A phenylalanine one residue from the C terminus stood out at this site on a type II toxin-antitoxin system PemK/MazF family toxin from Clostridium perfringens. It ended a helical stretch that mixed greasy and charged side chains, and it was surrounded by residues from a 119-residue nanobody (VHH). All structures and outcomes here were computed, with a predicted interface deciding each verdict in place of an experiment.

Target sequence: MARKIDTRFKRGDVLLIDLGQEVKGSEQKGKRPCVVISNNRGNGFSPVLTVLSITSQQKAAIPTHVEIEKSLENGLTYDKSLVLAEQVRTISKERVIRKFGTLSEDDMQKVDKAIMKSLFN

Starting nanobody: EVQLVESGGGLVQPGGSLRLSCAASGFTFNVLLYSWVRQAPGKGLEWVSYIRVESGSTNYADSVKGRFTISRDNSKNTLYLQMNSLRAEDTASYYCARILAGPGITIVWGQGTLVTVSS

Folding the sequences together gives this model.
């Protein structure tokens, strides 16, 4: 019973994460917002989180993309952003820079539906 | 080891009802969703309904809204699908699934139970 439960991160949290850099002409990334989709029990014990990328870039309207409006609760800065349910990442908690906020229950319901669309038809 | 065992499938006439059960065993930290997923003959997998582990909230595919109800009995570790007003197009193998997130996204499947809707 010596292990600490980490309470910093919960499902639905919007985090600024350092994803590193690509030097090639593909989607360049340093620091970008991501939403935590791993459940809170796992979030407490694991050194990693499972996240989806968030972008302010315009992308095709497909069922795996969820439009999110900024709010005080979620802390996003662009008026509209997309959660990309097909872009699942496992990241070390050490890559987390800060927490912006948390997605609403309504937005997380849309994210869950988009995850299911990404996994099935 | 985690196992999912479905039951309750069978032959039913259009307009009829069935209740599917999924007994879950084993333990895991990272369950996002329990889901019913179906596969009609010659077709791909289609999610039918899911329930979120942490909130208990439910969602349904448009093709089944108003006819199917997902529920879960946490004390029995059992997932249910109540299917009413069944139609020929509901004929499929129905699978219970756990959707796990961490690391990545992983699906744990049951063996499936066949539902045939025919006169």
């Amino acid at each position: 019973m010596a292990r600490k439960i980490d309470t910093r991160f919960k499902r639905g949290d919007v985090l600024l994460i350092d994803l590193g850099q690509e030097v090639k002409g593909s989607e360049q990334k340093g620091k970008r917002p991501c939403v935590v989709i791993s459940n809170n029990r796992g979030n407490g014990f694991s050194p990693v989180l499972t996240v989806l990328s968030i972008t302010s870039q315009q992308k095709a309207a497909i069922p795996t993309h969820v439009e999110i409006e900024k709010s005080l609760e979620n802390g996003l800065t662009y008026d509209k952003s997309l959660v990309l349910a097909e872009q699942v990442r496992t990241i070390s908690k050490e890559r987390v820079i800060r927490k912006f906020g948390t997605l609403s229950e309504d937005d997380m319901q849309k994210v869950d539906k988009a995850i299911m669309k990404s996994l099935f038809n | 080891e985690v196992q999912l065992v479905e039951s309750g499938g069978g032959l039913v006439q259009p307009g009829g009802s069935l209740r599917l059960s999924c007994a879950a065993s084993g333990f895991t930290f990272n369950v996002l969703l329990y889901s019913w997923v179906r596969q009609a003959p010659g077709k791909g997998l289609e999610w039918v309904s899911y329930i979120r582990v942490e909130s208990g909230s439910t969602n349904y595919a448009d093709s089944v809204k108003g006819r199917f109800t997902i529920s879960r009995d946490n004390s029995k570790n059992t997932l249910y699908l109540q299917m009413n007003s069944l139609r020929a197009e509901d004929t499929a193998s129905y699978y219970c699934a756990r959707i796990l997130a961490g690391p990545g996204i992983t699906i744990v499947w049951g063996q499936g139970t066949l539902v045939t809707v025919s006169s």

Residues are numbered sequentially along each chain, without an antibody numbering scheme. In the starting model, the target's F120 lay against nanobody framework residues V37, L45, W47 and W109, along with I99 and I107 of CDR3. The rest of CDR3 reached the target's strands, CDR2 faced the helix around D112, and CDR1 lay near N39. Each round edited the parent sequence, meaning the best design up to that point, and was compared with it. Edits always name nanobody residues.

Round 1 combined F29Y, S57T and I107M, which together were expected to reduce affinity. In the parent sequence, F29 of CDR1 rested on the target's R41 and G42, S57 of CDR2 grazed its E105 and Q109, and I107 lay against its F120. The variant could not be placed reliably, so the loss could not be traced to one edit.

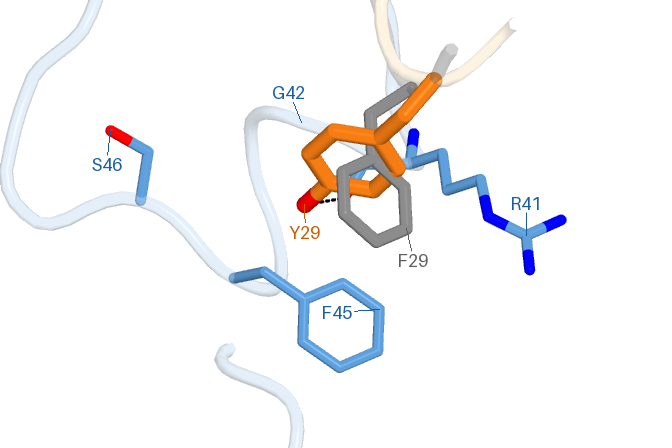
F29Y near the target's R41, G42, F45 and S46, with the old side chain in gray, the new one in orange and target residues in blue. The close-ups each come from a single predicted structure, whose polar contacts are dashed; only those that persist from model to model count as bonds in the text.

Round 2 tried F29S alone, and the variant was expected to be a weaker binder. Serine removed the ring that had covered the target's R41 and G42, which may have mattered in this background. With no dependable model of the complex, the fate of the backbone hydrogen bond from position 29 to the target's N39 was unknown.

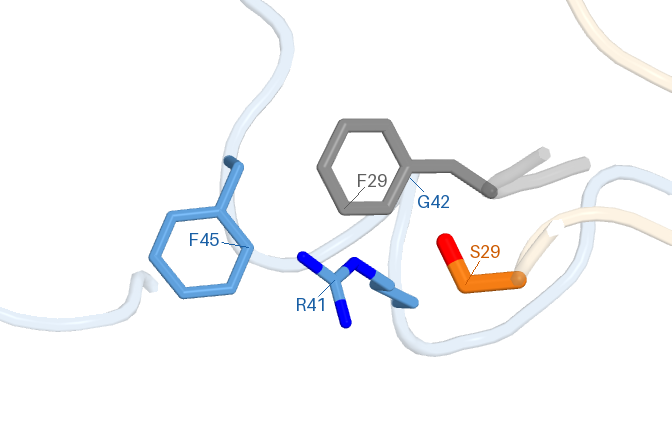
F29S beside the target's R41, G42 and F45.

In round 3, N30L and I105M were expected to lower affinity. N30 of CDR1 had only brushed the target, whereas I105 of CDR3 had filled a hydrophobic patch formed by the target's I37, V88 and L119. A flexible methionine might suit that patch less than a branched isoleucine, but the pose was uncertain and the edits were not separated.

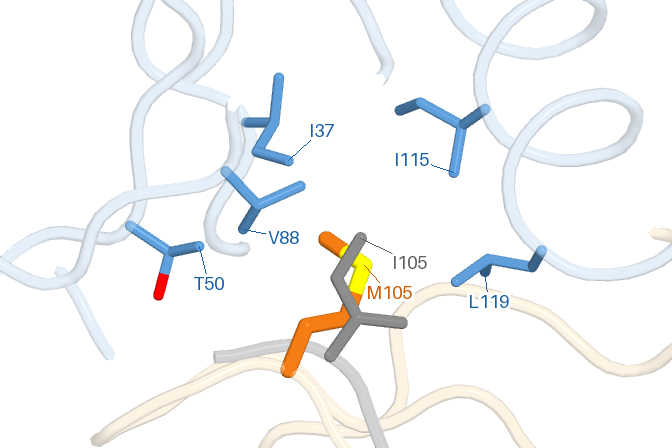
I105M among the target's I37, V88, I115 and L119.

Round 4 brought F27K, L32E and R52A, giving a design expected to bind more weakly. In CDR1, F27 had skimmed the target's R41 and L32 had leaned on its R11. R52 of CDR2 had formed salt bridges with the target's E105 and D112, while also lying near the positive R11. All three edits altered charge, and no reliable pose emerged to distinguish their effects.

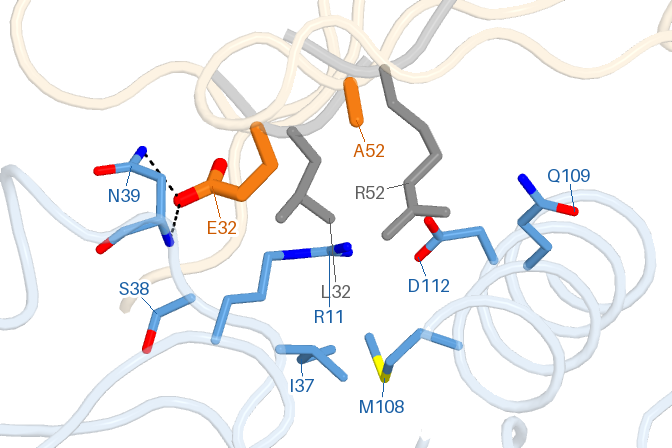
R52A and L32E with the target's R11, I37, N39 and D112.

N30H and Y50D, in round 5, were expected to reduce affinity. The nanobody's Y50, in CDR2, had lain across the target's D112, K113 and M116 and hydrogen-bonded to the K113 backbone. Aspartate would lose that reach and bring a negative charge toward D112. This was a plausible cause, although the placement was unreliable and position 30 had changed too.

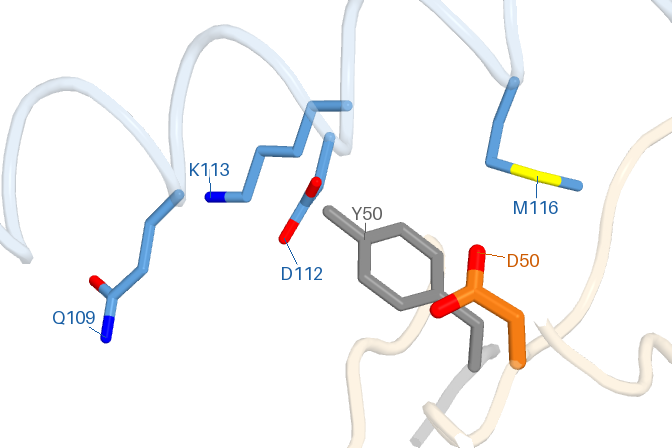
Y50D facing the target's D112, K113 and M116.

Round 6 made the single edit S57Y, which was expected to enhance affinity greatly. Where serine had hardly reached the target's E105 and Q109, tyrosine packed against Q109, so the gain probably came from a broad ring covering more of the helix. Elsewhere, the nanobody's L45 lost a backbone hydrogen bond to the target's N121, and its K65 no longer sat near the like-charged target K113. This variant became the parent sequence.

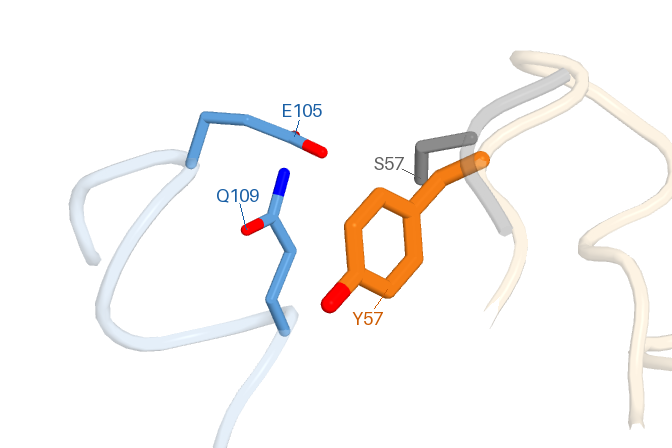
S57Y next to the target's E105 and Q109.

Round 7 introduced N30D, Y50P and S55M, and the result was expected to be a much weaker binder. N30 had made little contact and S55 of CDR2 none that persisted, so Y50P was the likeliest suspect. Proline could neither cover the target's D112 and M116 as tyrosine had nor donate a hydrogen bond, and it might distort the nanobody's strand. No trustworthy pose was available to check this.

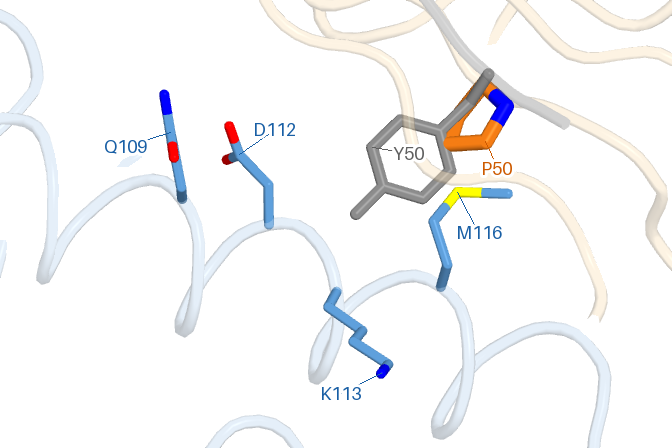
Y50P opposite the target's D112, K113 and M116.

In round 8, F29E, Y50I and E54H were expected to reduce affinity sharply. They replaced the ring over the target's R41 and G42, the tyrosine bonded to its K113 backbone, and the CDR2 glutamate that packed on its N39 and N40 and bonded to the N40 backbone. Isoleucine kept position 50 hydrophobic but offered no hydroxyl. The complex could not be modelled with confidence, leaving the blame shared.

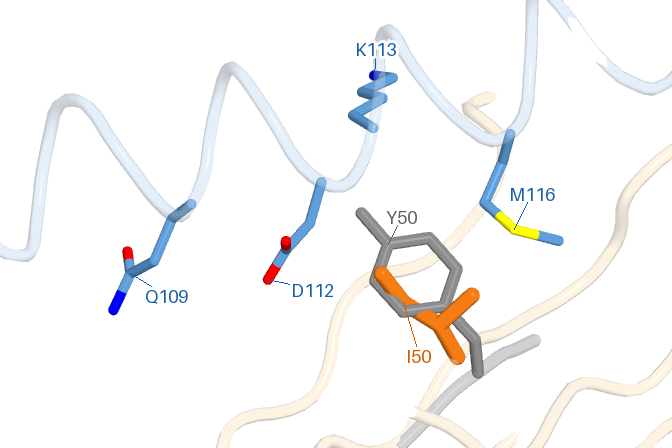
Y50I with the target's Q109, D112, K113 and M116.

Round 9 paired L33I with Y57Q, for a variant expected to be a far weaker binder. In CDR1, I33 kept leucine's contact with the target's M116 and added D112, while Q57 still packed on the target's Q109 and gained a hydrogen bond to it. However, nanobody residues F29, V31 and Y50 lost interactions with the target's G42, N39 and D112, respectively. Losing the ring or branching the side chain at 33 may have shifted the loops, and the new hydrogen bond did not compensate.

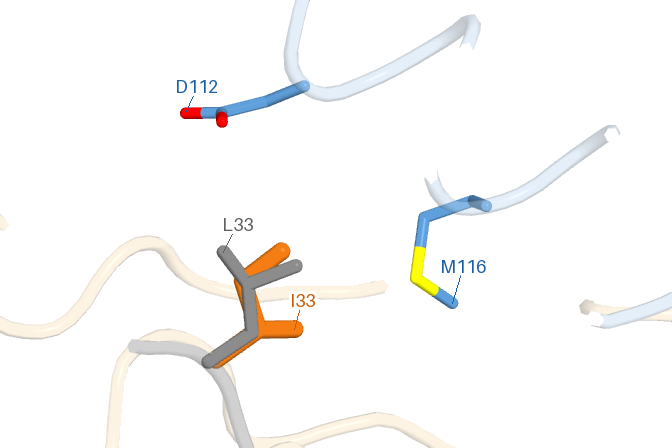
L33I against the target's D112 and M116.

E54Q, the only edit in round 10, was expected to reduce affinity. Glutamine kept the hydrogen bond to the target's N40 backbone but stopped packing on N39 and N40, and the nanobody's F29 slipped off the target's G42. The two side chains are almost the same size, which suggested that the negative charge helped seat this region near the target's R11 and R41, although no salt bridge was seen.

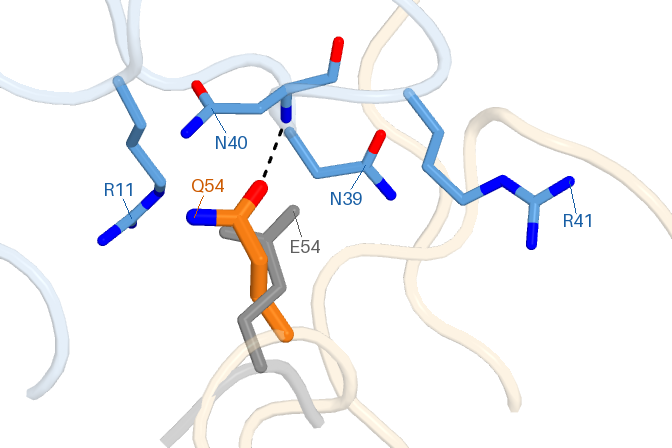
E54Q near the target's R11, N39, N40 and R41.

Round 11 tested F29L, which was expected to leave affinity about the same. Leucine retained the backbone hydrogen bond to the target's N39 and the packing on R41, and it exchanged the target's G42 for its F45. An aromatic ring was apparently dispensable here, and the parent sequence was kept.

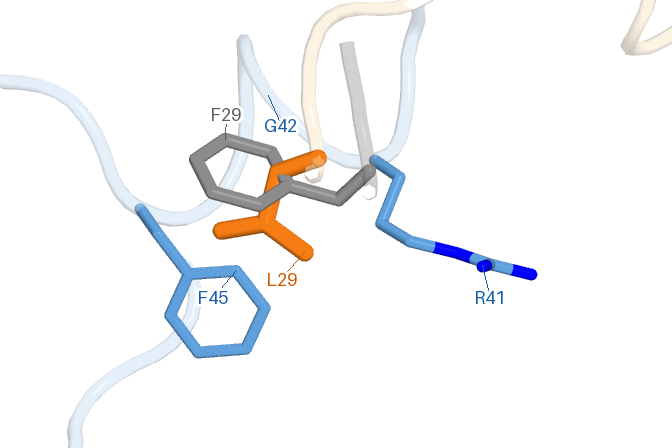
F29L beside the target's R41, G42 and F45.

With F29Y alone in round 12, the design was expected to bind about as well as the parent sequence, which stayed in place. Tyrosine reproduced phenylalanine's contacts with the target's N39, R41 and G42, and its hydroxyl found no partner. This hinted that the loss in round 1 came from S57T or I107M, though the backgrounds differed.

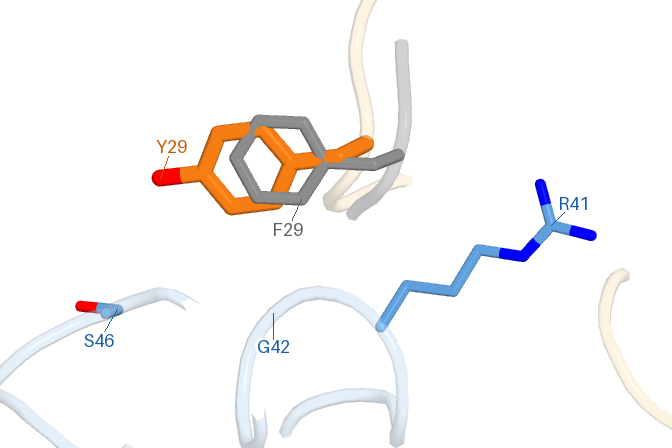
F29Y with the target's R41, G42 and S46.

Round 13 combined F27Q, L32W and I99W, and these were expected to lower affinity greatly. F27 had packed on the target's R41, L32 on its R11, and I99 on its L119 and F120. Two bulky tryptophans may have crowded spaces that smaller side chains already filled, but without a reliable pose this remained an inference.

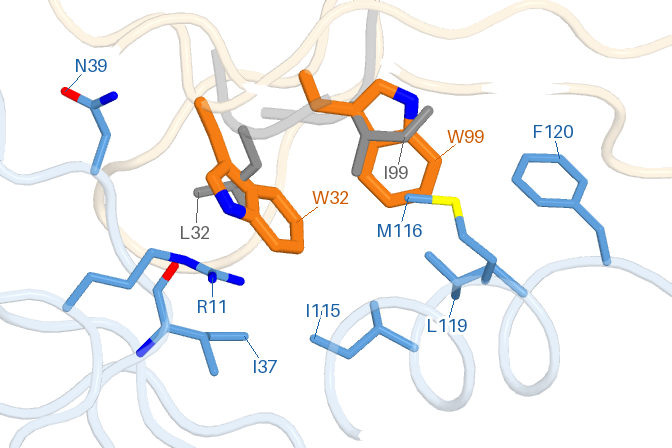
L32W and I99W with the target's R11, I37, M116, L119 and F120.

F29V, L32T and A101P made up round 14, and the design was expected to be a much weaker binder. Valine and threonine shortened the side chains facing the target's R41 and R11. A101 of CDR3 had fitted against the target's S38 and T50, where proline would stiffen the loop and remove a backbone amide hydrogen. The placement was too uncertain to single out a cause.

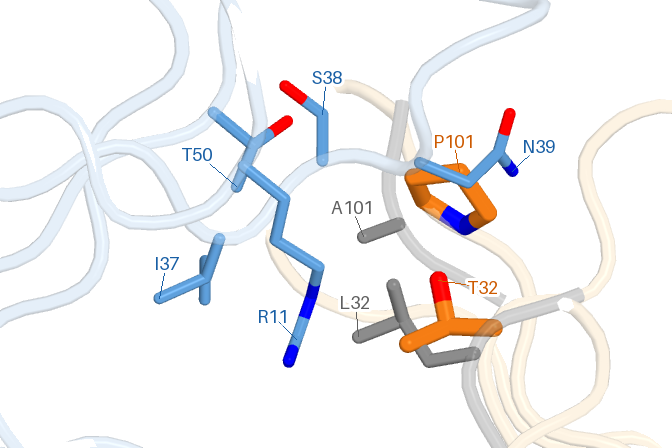
A101P and L32T near the target's R11, S38 and T50.

In round 15, F29S, Y34M and S55T were expected to enhance affinity, and all three entered the parent sequence. S29 lost the phenylalanine's contacts, M34 in CDR1 made no lasting contact, like the tyrosine before it, and T55 just reached the target's E105. The nanobody's L33 gained packing on the target's D112 and its L45 bonded to the N121 backbone, while its E54 lost packing on N40 and its G102 a hydrogen bond to T50. These contacts did not explain the gain. Since F29S alone had been unfavorable in round 2, its effect seemed to depend on the surrounding sequence.

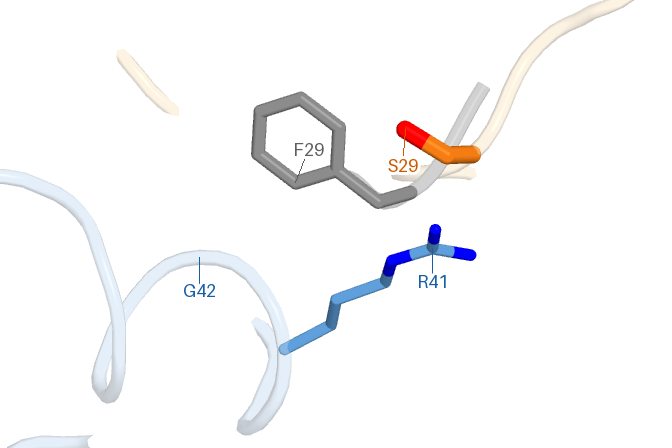
F29S near the target's R41 and G42.

Round 16 reversed a charge with R52D, which was expected to make little difference to affinity and was not carried forward. Aspartate gave up the salt bridges to the target's E105 and D112 and sat unfavorably near D112, but it ended the repulsion from the target's R11. The nanobody's L32 moved from R11 to the target's I37 and S38, and its E54 regained packing on N40, while its L45 and G104 lost backbone hydrogen bonds. Gains and losses may have cancelled, suggesting that the salt bridges were worth less than they looked.

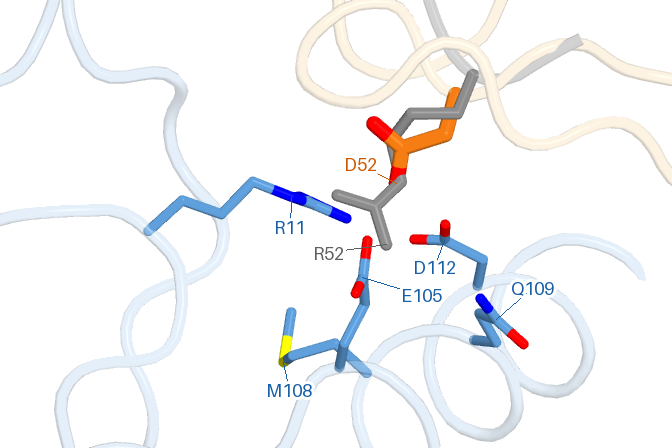
R52D among the target's R11, E105 and D112.

Round 17 changed CDR3 with G104L and I105M, a pair expected to reduce affinity greatly. The backbone of G104 had hydrogen-bonded to the target's T50 and T90, whereas leucine only grazed T90. M105 kept the target's V88 and L119 but traded I37 for I115. New backbone bonds from the nanobody's G102 and P103 did not make up the difference. The loop may have needed glycine to lie close to the strands, although I105M could also have contributed.

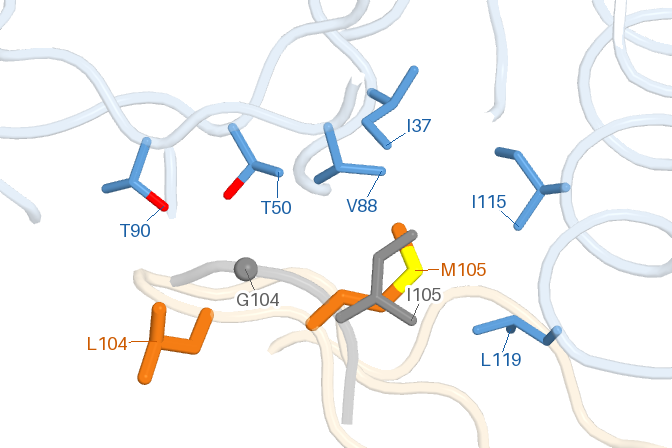
I105M and G104L with the target's I37, T50, V88, T90, I115 and L119.

Round 18 joined R52N with P103R, and the variant was expected to be a stronger binder, so it became the parent sequence. Neutral N52 hydrogen-bonded to the target's D112 without placing a positive charge beside R11. R103 packed on the target's V48, which proline had scarcely touched. The nanobody's A101 and G102 gained backbone hydrogen bonds to the target's T50, perhaps because the loop was freer without proline, and its E54 packed on N40 again. Neither edit was tested alone, so the credit belonged to the pair.

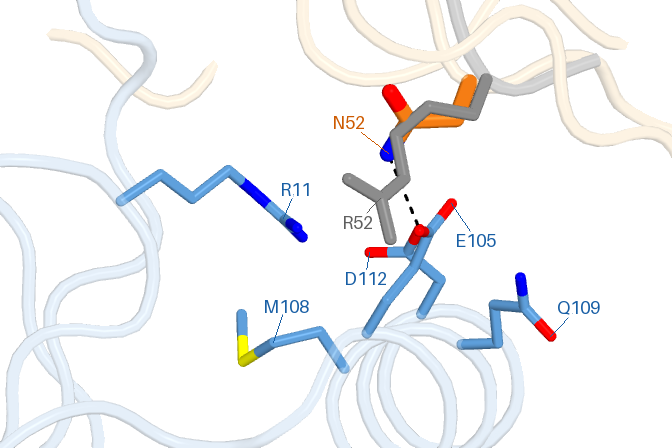
R52N with the target's R11, E105 and D112.

The design from round 18 was the best overall. It carried F29S, Y34M, R52N, S55T, S57Y and P103R, had a confidently modelled interface, and was expected to be a far stronger binder than the starting nanobody.

Final nanobody: EVQLVESGGGLVQPGGSLRLSCAASGFTSNVLLMSWVRQAPGKGLEWVSYINVETGYTNYADSVKGRFTISRDNSKNTLYLQMNSLRAEDTASYYCARILAGRGITIVWGQGTLVTVSS

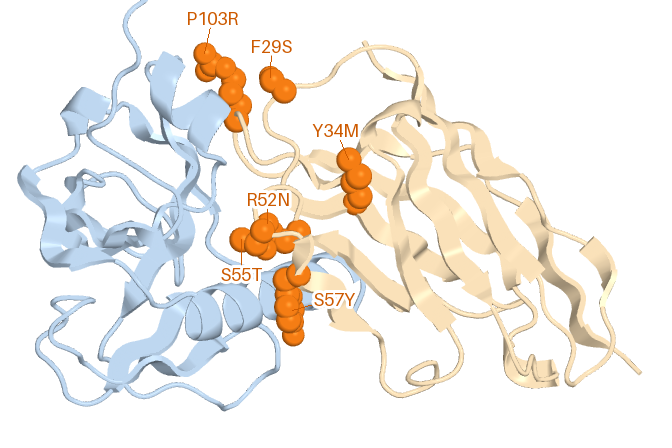
The whole final complex, with the target in pale blue, the nanobody in pale orange and side chains that differ from the start as orange spheres.

The predictions favored a hydrophobic enclosure for the target's M116, L119 and F120, supplied by nanobody residues L33, V37, L45, W47, I99, I107 and W109, with I105 on the neighboring patch. Along the target's helix they favored tyrosines at nanobody positions 50 and 57, the latter covering Q109 and giving the clearest gain from a single edit. Between the target's R11 and D112, a neutral hydrogen-bonding residue at 52 worked as part of a pair, and beside the target's N40 glutamate at 54 was preferred to glutamine. CDR3 did best with small residues at 101, 102 and 104, whose backbones bonded to the target's T50 or T90, and with arginine at 103 reaching V48. Position 29 accepted several side chains, depending on context. The changes to avoid, mostly inferred from combined edits, were replacing either tyrosine, adding bulk at 32, 99 or 104, and putting proline at 101 or methionine at 105.